# Designing a minibinder for a bacterial nucleotidyl transferase domain

The target is a bacterial polymerase nucleotidyl transferase domain-containing protein, possibly just one domain of it.

Target sequence: MICSNYNKNQKRKLIGQVVDQIAAGFRPQKIILFGSYAYGKVNDDSDVDLLVVMESKKRPPARAVEVSKAIQYYPFAMDIMVRTPDEIRKRLRLKDPFFIEVIEKGKVLYEQ

Starting binder: SKLKEIMKALADEFRADGADPLADVLERVIADIDDGDEEGMRIYMKRYLRYYNELRQRRRRRQ

Predicted starting complex, target first:
């Protein structure tokens, strides 16, 4: 068991490595960090929240599983949401405050 | 699904407390969510509960 006592900068470097693995495997349009690590208060129980924007013909649960399998094990919890650009546009037209917040406050970690 | 039922109950609670715009959006989102997307629904529930709690706190301050 390796040190679970990562500081904020070390966690951000590891998040960058996860983003690079996803980008290499799937070539998404964007990967956006949201939630506590982007604009909230981080504590020991905080999840790393990623929105992966890419085209897919699969249903959302299958996308999340596929992307998760491409990532090496990391010592923090991750929530991975995979949506197509069309799906995001639809939610913005519905005025979904969740996607508005992610787009306006999220940190773009990868972009084609 | 059980998570969609919980989300519908949350929308009803928003509406009962006078947060109709938030309830309306949540109901539209529920109709759009894939029934098998349990992780997505949990993320939504977490965020919508936070939005609701913020609204309740603002209303208490006006009293």
């Amino acid at each position: 068991m390796i040190c679970s006592n990562y500081n904020k900068n070390q966690k951000r470097k590891l998040i960058g490595q996860v983003v690079d693995q996803i980008a290499a495997g799937f070539r998404p349009q964007k990967i956006i960090l949201f939630g506590s690590y982007a604009y909230g208060k981080v504590n020991d129980d905080s999840d790393v929240d990623l929105l992966v924007v890419m085209e897919s013909k699969k249903r959302p649960p299958a996308r999340a599983v596929e992307v998760s399998k491409a990532i090496q094990y990391y010592p923090f919890a991750m929530d991975i949401m995979v949506r197509t650009p069309d799906e995001i546009r639809k939610r913005l037209r519905l005025k979904d405050p969740f996607f508005i917040e992610v787009i306006e406050k999220g940190k773009v970690l990868y972009e084609q | 699904s059980k998570l969609k039922e919980i989300m519908k109950a949350l929308a009803d609670e928003f509406r009962a407390d006078g947060a109709d715009p938030l309830a309306d959006v949540l109901e539209r989102v529920i109709a759009d969510i894939d029934d098998g997307d349990e992780e997505g629904m949990r993320i939504y529930m977490k965020r919508y509960l936070r939005y609701y709690n913020e609204l309740r706190q603002r209303r208490r301050r006006r009293q």

All structures and binding effects described here come from computation, and none has been measured.

## 1. Y44R

What happens when arginine replaces a tyrosine in the binder's third helix?

Prediction: Y44R is a far poorer predicted binder than the starting design, which remains the incumbent. Y44 hydrogen-bonds to target R91 and rests against R91, F98 and F99. With arginine, the model finds no reliable way to dock the binder. Losing the ring while bringing positive charge near R91 probably explains this.

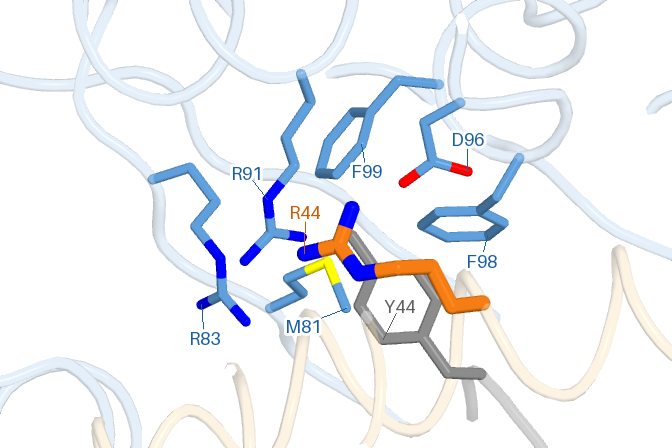
Y44R overlaid on the incumbent's pose near target R91, F98 and F99, with the old side chain gray, the new one orange and target residues blue. Here and below, any dashes link polar atoms that lie close in one sampled model; some don't hold up in repeat predictions, and the text doesn't count them.

## 2. G40Y

How does the binder fare with tyrosine for a glycine in the same helix?

Prediction: G40Y is much less likely to bind, by the model. G40 only grazes target M81 and R83, and the variant has no dependable placement. Glycine may let the helix approach so closely that a ring cannot fit.

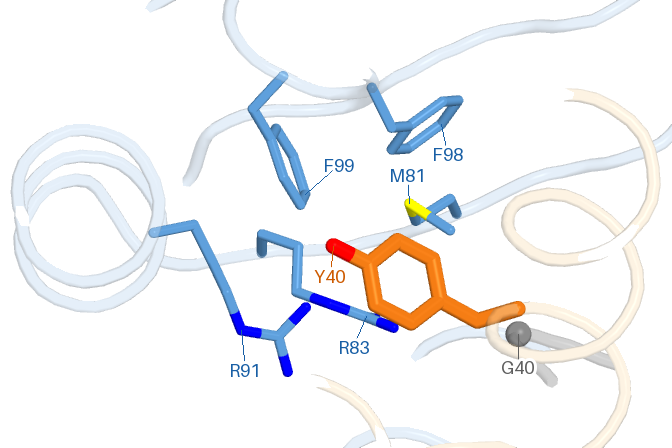
G40Y overlaid on the incumbent's pose near target M81 and R83.

## 3. D32E

What does lengthening an acidic side chain in the binder's second helix do?

Prediction: D32E is expected to be a weaker binder. D32 lies against target K90 and R91 and forms salt bridges with both. Glutamate keeps the charge, yet the docking becomes uncertain, suggesting that the reach of the side chain matters too.

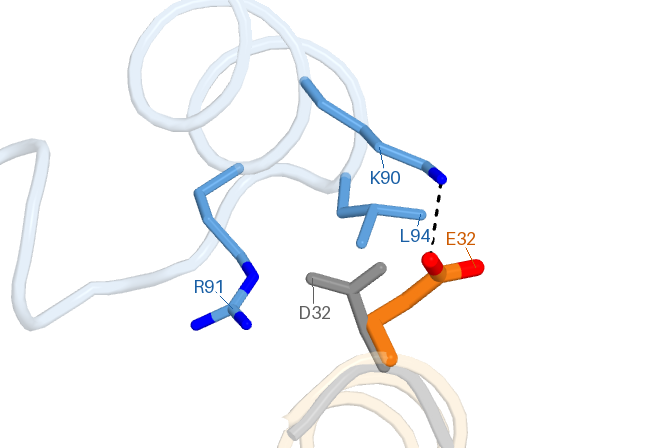
D32E beside target K90, R91 and L94.

## 4. K46L

What if leucine takes the place of a lysine in the binder's third helix?

Prediction: This variant is a much poorer predicted binder. K46 forms a salt bridge with target D79, and without it no convincing complex emerges. Leucine suits a helix, but it presumably leaves this acidic part of the target without a charge partner.

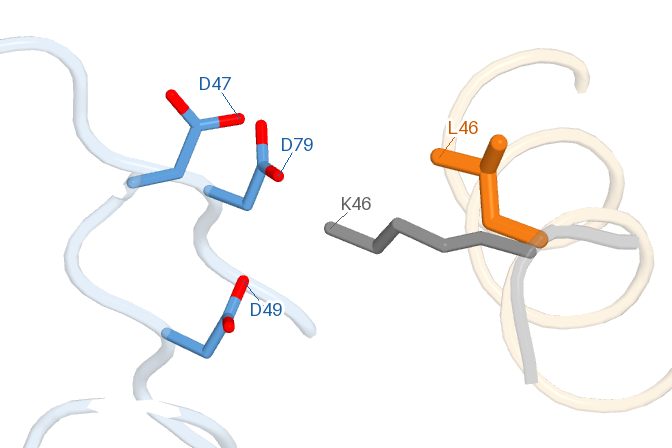
K46L beside target D47, D49 and D79.

## 5. D32W

How does tryptophan compare with aspartate at binder position 32?

Prediction: By the model, D32W is far less likely to bind. The indole ring cannot reproduce the salt bridges to target K90 and R91, and the binder's position is left unresolved. The larger loss than with glutamate fits a need for negative charge, though bulk may contribute.

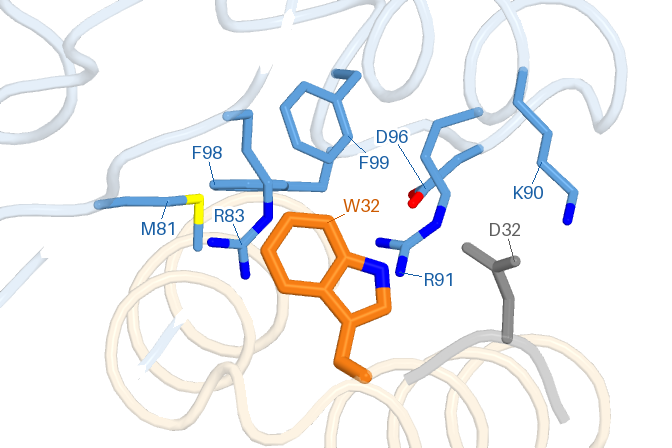
D32W overlaid on the incumbent's pose near target K90 and R91.

## 6. D34E

What comes of exchanging aspartate for glutamate in the loop between the binder's second and third helices?

Prediction: Expect a much weaker binder. D34 pairs with target R59 and sits against P60, whereas the variant cannot be placed with confidence. Since the charge is unchanged, the extra methylene may misalign the salt bridge or disturb the loop.

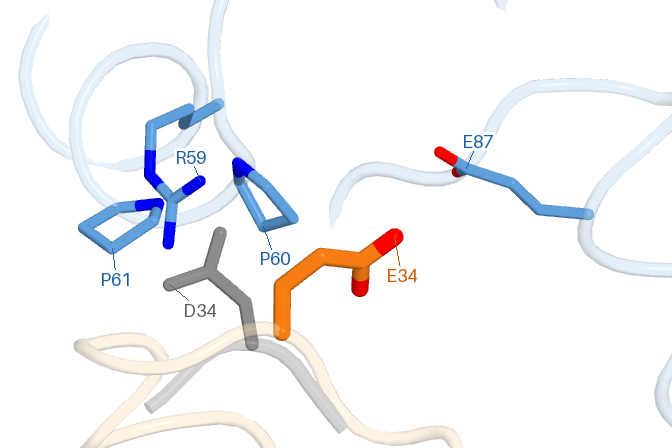
D34E beside target R59, P60 and P61.

## 7. D32V

What does a compact, branched valine do at binder position 32?

Prediction: D32V is also a far poorer predicted binder. Valine offers target K90 and R91 no charge, and no trustworthy pose results. Because a small nonpolar residue fares badly as well as a large one, the missing salt bridges look like the shared cause.

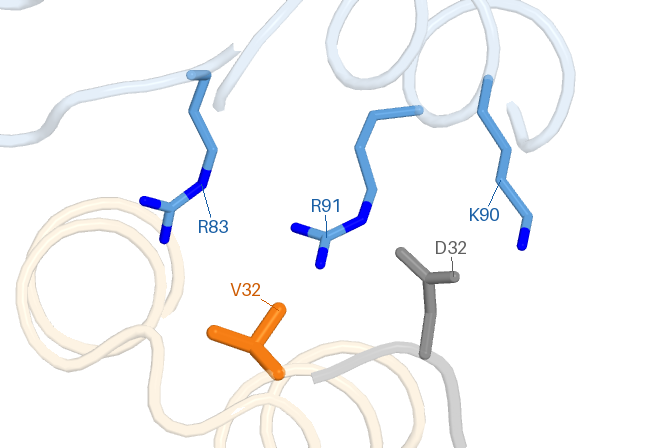
D32V overlaid on the incumbent's pose near target R83, K90 and R91.

## 8. G40V

How does valine compare with glycine at binder position 40?

Prediction: The model makes G40V much less likely to bind. The light touch of glycine on target M81 and R83 gives way to an uncertain complex. Even a modest side chain appears to crowd this spot.

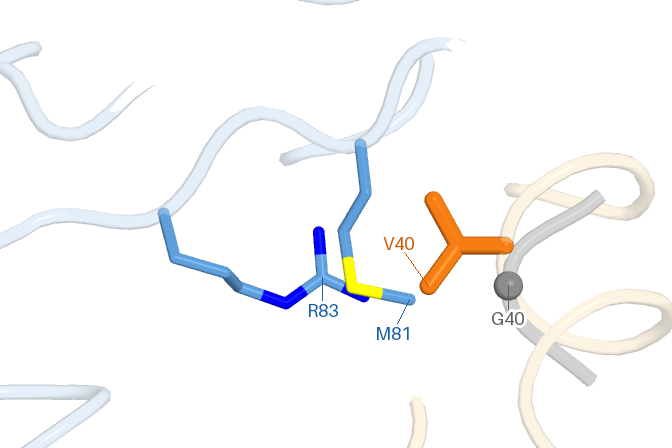
G40V overlaid on the incumbent's pose near target M81 and R83.

## 9. V29M

What follows from putting methionine in place of a valine in the binder's second helix?

Prediction: V29M is expected to be a far weaker binder. V29 nestles against target R91 and D96, but the methionine variant has no well-defined docking. The longer chain may be too much for this space, although the contacts do not establish that.

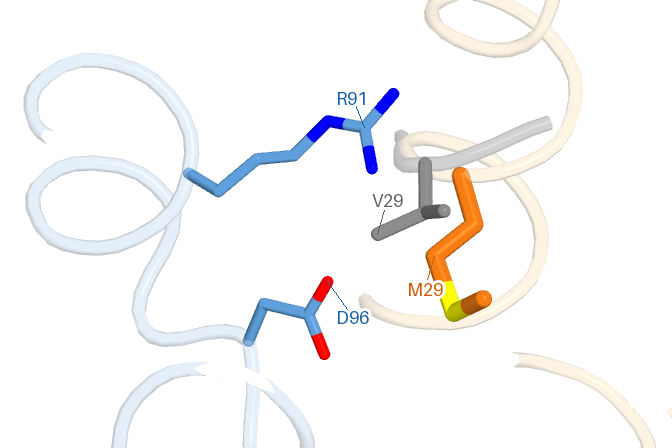
V29M overlaid on the incumbent's pose near target R91 and D96.

## 10. G40D

What about an aspartate at binder position 40?

Prediction: G40D is a poorer predicted binder, though by less than G40Y or G40V. It too lacks a reliable pose beside target M81 and R83. Attraction to R83 might offset some crowding, but glycine comes out ahead of all these replacements.

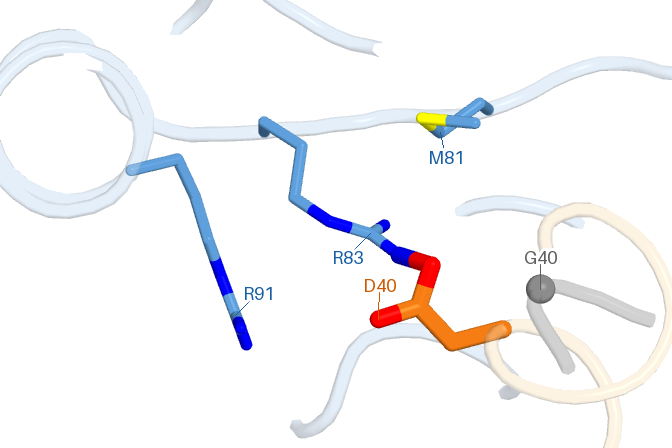
G40D beside target M81, R83 and R91.

## 11. D37T

What happens when threonine replaces the aspartate at position 37 of the binder's loop?

Prediction: This variant is far less likely to bind, according to the model. D37 leans on target P60 and P61 and makes a salt bridge to R83. Threonine is similar in size but neutral, and the docking becomes unreliable, which points to the charge pair as important.

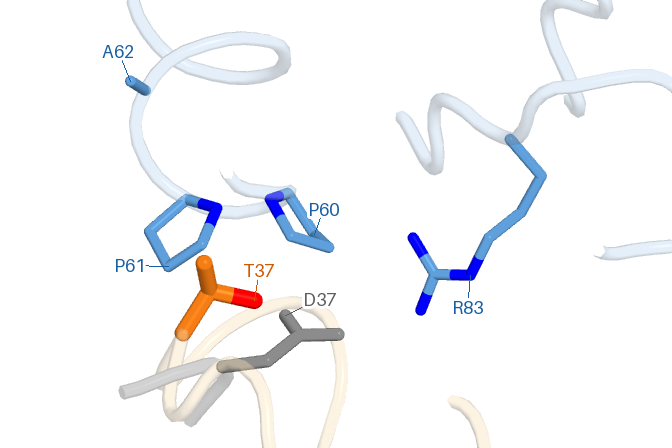
D37T overlaid on the incumbent's pose near target P60, P61 and R83.

## 12. R50P

How does the binder respond to proline in place of an arginine in its third helix?

Prediction: R50P is expected to be a weaker binder. R50 has no persistent contact with the target in the incumbent, so lost contacts do not explain why the variant's placement is uncertain. Proline lacks the backbone NH that a helix needs and may distort the helix carrying Y48 and Y51.

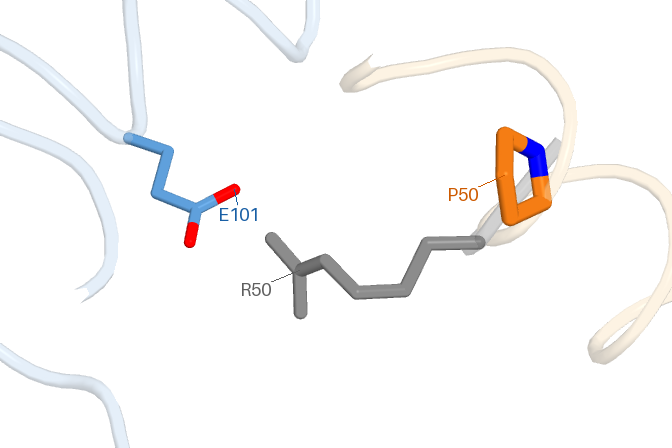
R50P near target E101.

## 13. Y44D

What does aspartate do in place of the binder's Y44?

Prediction: Y44D is a much poorer predicted binder. Aspartate could in principle pair with target R91, but it cannot cover F98 and F99 as tyrosine does, and no credible complex forms. With both charges faring badly here, the aromatic ring is the likely common loss.

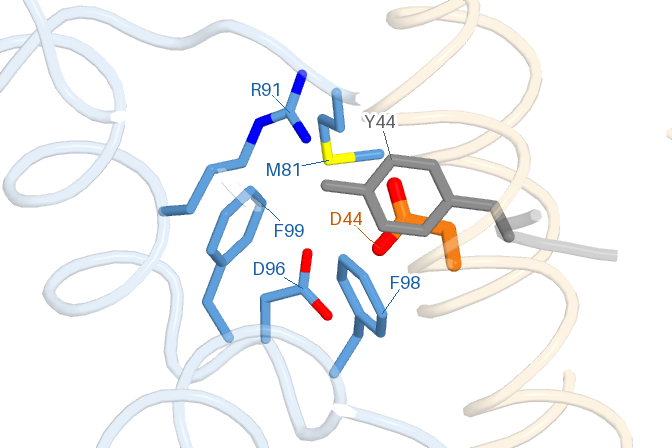
Y44D overlaid on the incumbent's pose near target R91, F98 and F99.

## 14. R28N

What if asparagine replaces an arginine in the binder's second helix?

Prediction: R28N is far more likely to bind, by the model, and becomes the incumbent. R28 lies along target L94 and hydrogen-bonds to its backbone, while N28 hydrogen-bonds to target R91 instead. A short, neutral amide plausibly suits the positive neighborhood of K90 and R91 better than arginine does.

Other contacts shift too. Binder E39 now touches target I80, and Y44 touches target D96. Binder V29 leaves D96, and D32 keeps its salt bridges to K90 and R91 but no longer presses against them.

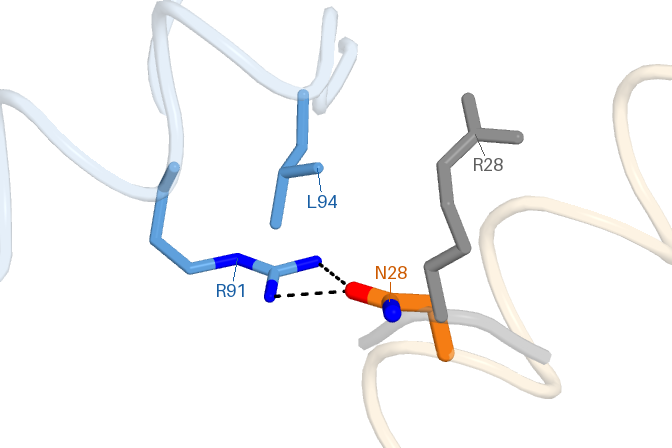
R28N beside target R91 and L94.

## 15. D32L

With N28 in place, how does leucine fare at binder position 32?

Prediction: D32L is expected to be a much weaker binder than the new incumbent. It removes the salt bridges to target K90 and R91, and the model cannot settle on a pose. The hydrogen bond from N28 apparently does not make the acid dispensable.

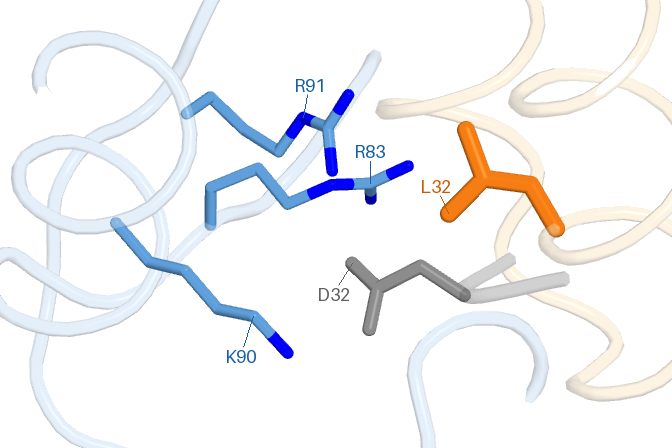
D32L overlaid on the incumbent's pose near target R83, K90 and R91.

## 16. R47N

What does exchanging arginine for asparagine do in the binder's third helix?

Prediction: R47N is a better predicted binder, so the incumbent now carries R28N+R47N. R47 rests on target F98 and forms a salt bridge with E101. N47 keeps only the F98 contact, and binder E39 stops touching target I80. These losses do not explain the gain, though a shorter, neutral side chain may be easier to accommodate beside F98.

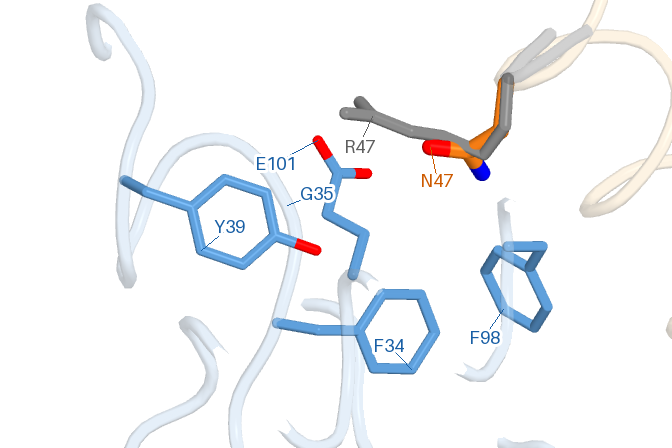
R47N beside target F98 and E101.

## 17. Y51K

How does lysine compare with tyrosine at position 51, farther along the same binder helix?

Prediction: The model finds Y51K far less likely to bind. Y51 covers target P97, F98 and E101 and hydrogen-bonds to E101. K51 still touches E101 and forms a salt bridge with it, but abandons P97 and F98. The charge pair seems a poor trade for the ring's nonpolar contacts.

Elsewhere, binder N28 loses its hydrogen bond to target R91, D34 leaves P60 and V25 moves from D96 to K95. Binder V29 and D32 regain packing with target D96 and K90, respectively.

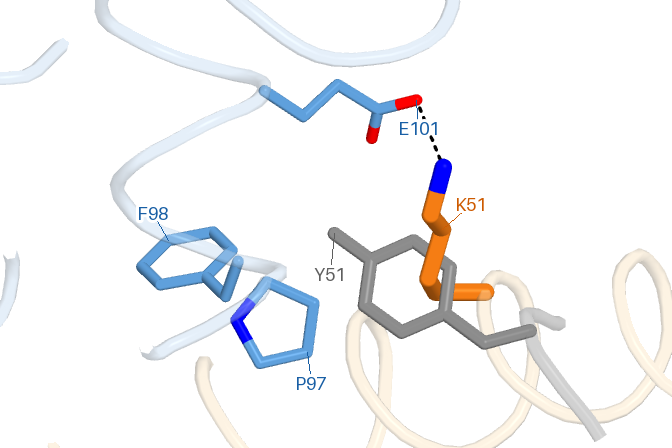
Y51K beside target P97, F98 and E101.

## 18. N47F

What happens with phenylalanine at binder position 47?

Prediction: N47F is about as likely to bind as the incumbent, by the model, so N47 stays. F47 extends the contact from target F98 to P97 and E101. Meanwhile, binder Y51 loses its packing with F98 and its hydrogen bond to E101, and Y44 loses its packing with target D96. The new ring appears to compete with Y51 for the same surface, so gains and losses may cancel.

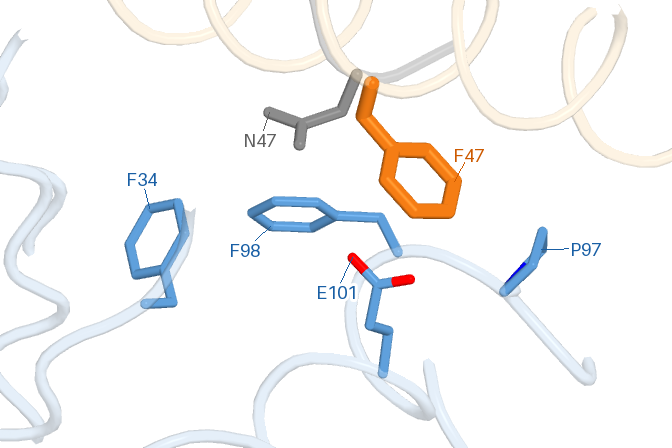
N47F beside target P97, F98 and E101.

## 19. I43L

What does swapping isoleucine for its isomer leucine do in the binder's third helix?

Prediction: I43L is an about equally good predicted binder, and I43 is retained. Both side chains fit against target F34, D79 and M81, but leucine misses F98. Binder K46 also loses a salt bridge to target D47. This largely nonpolar site seems to tolerate a change in branching.

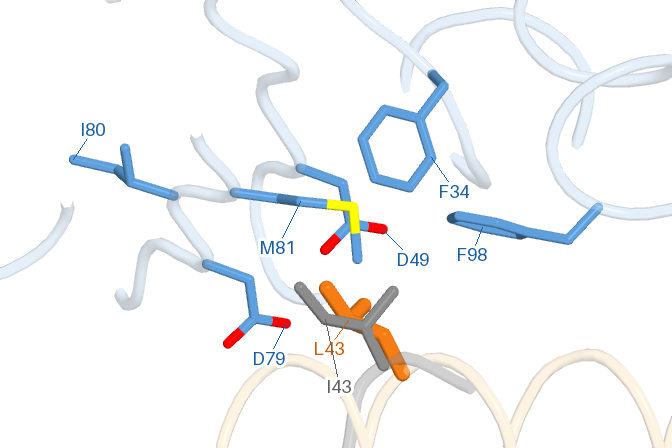
I43L beside target F34, D79, M81 and F98.

## What the predictions favor

The best design is R28N+R47N, a far better predicted binder than the start, with a confidently modelled interface.

Final binder: SKLKEIMKALADEFRADGADPLADVLENVIADIDDGDEEGMRIYMKNYLRYYNELRQRRRRRQ

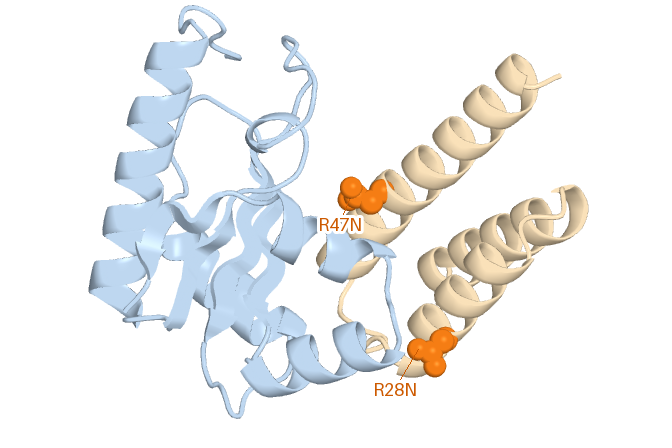
The final complex, with the target pale blue, the binder pale orange and the side chains that differ from the start as orange spheres.

The predictions favor aromatic and nonpolar cover for the target's surface around P97 and F98. Binder Y44 and Y51 supply rings and hydrogen-bond to target D96 and E101, respectively, and the charged replacements tried for them fare much worse. Binder V25 and Y48 also contact D96 and P97, but are untested. Position 43 accepts isoleucine or leucine against target F34 and M81.

Around this patch, the model prefers complementary charges of the right length. Binder D32 meets target K90 and R91, D34 meets R59, and D37 meets R83. Binder K46 faces target D47, D49 and D79, while R50 pairs with target E101 in the final design.

Neutral residues are favored over arginine at binder positions 28 and 47. Asparagine at 28, hydrogen-bonded to target R91, gives the largest predicted gain, and asparagine and phenylalanine do about equally well at 47.

The predictions argue against neutralizing D32, D34's neighbor D37 or K46, and against lengthening D32 or D34 to glutamate. They also disfavor a side chain at G40, methionine at V29 and proline at helical position 50.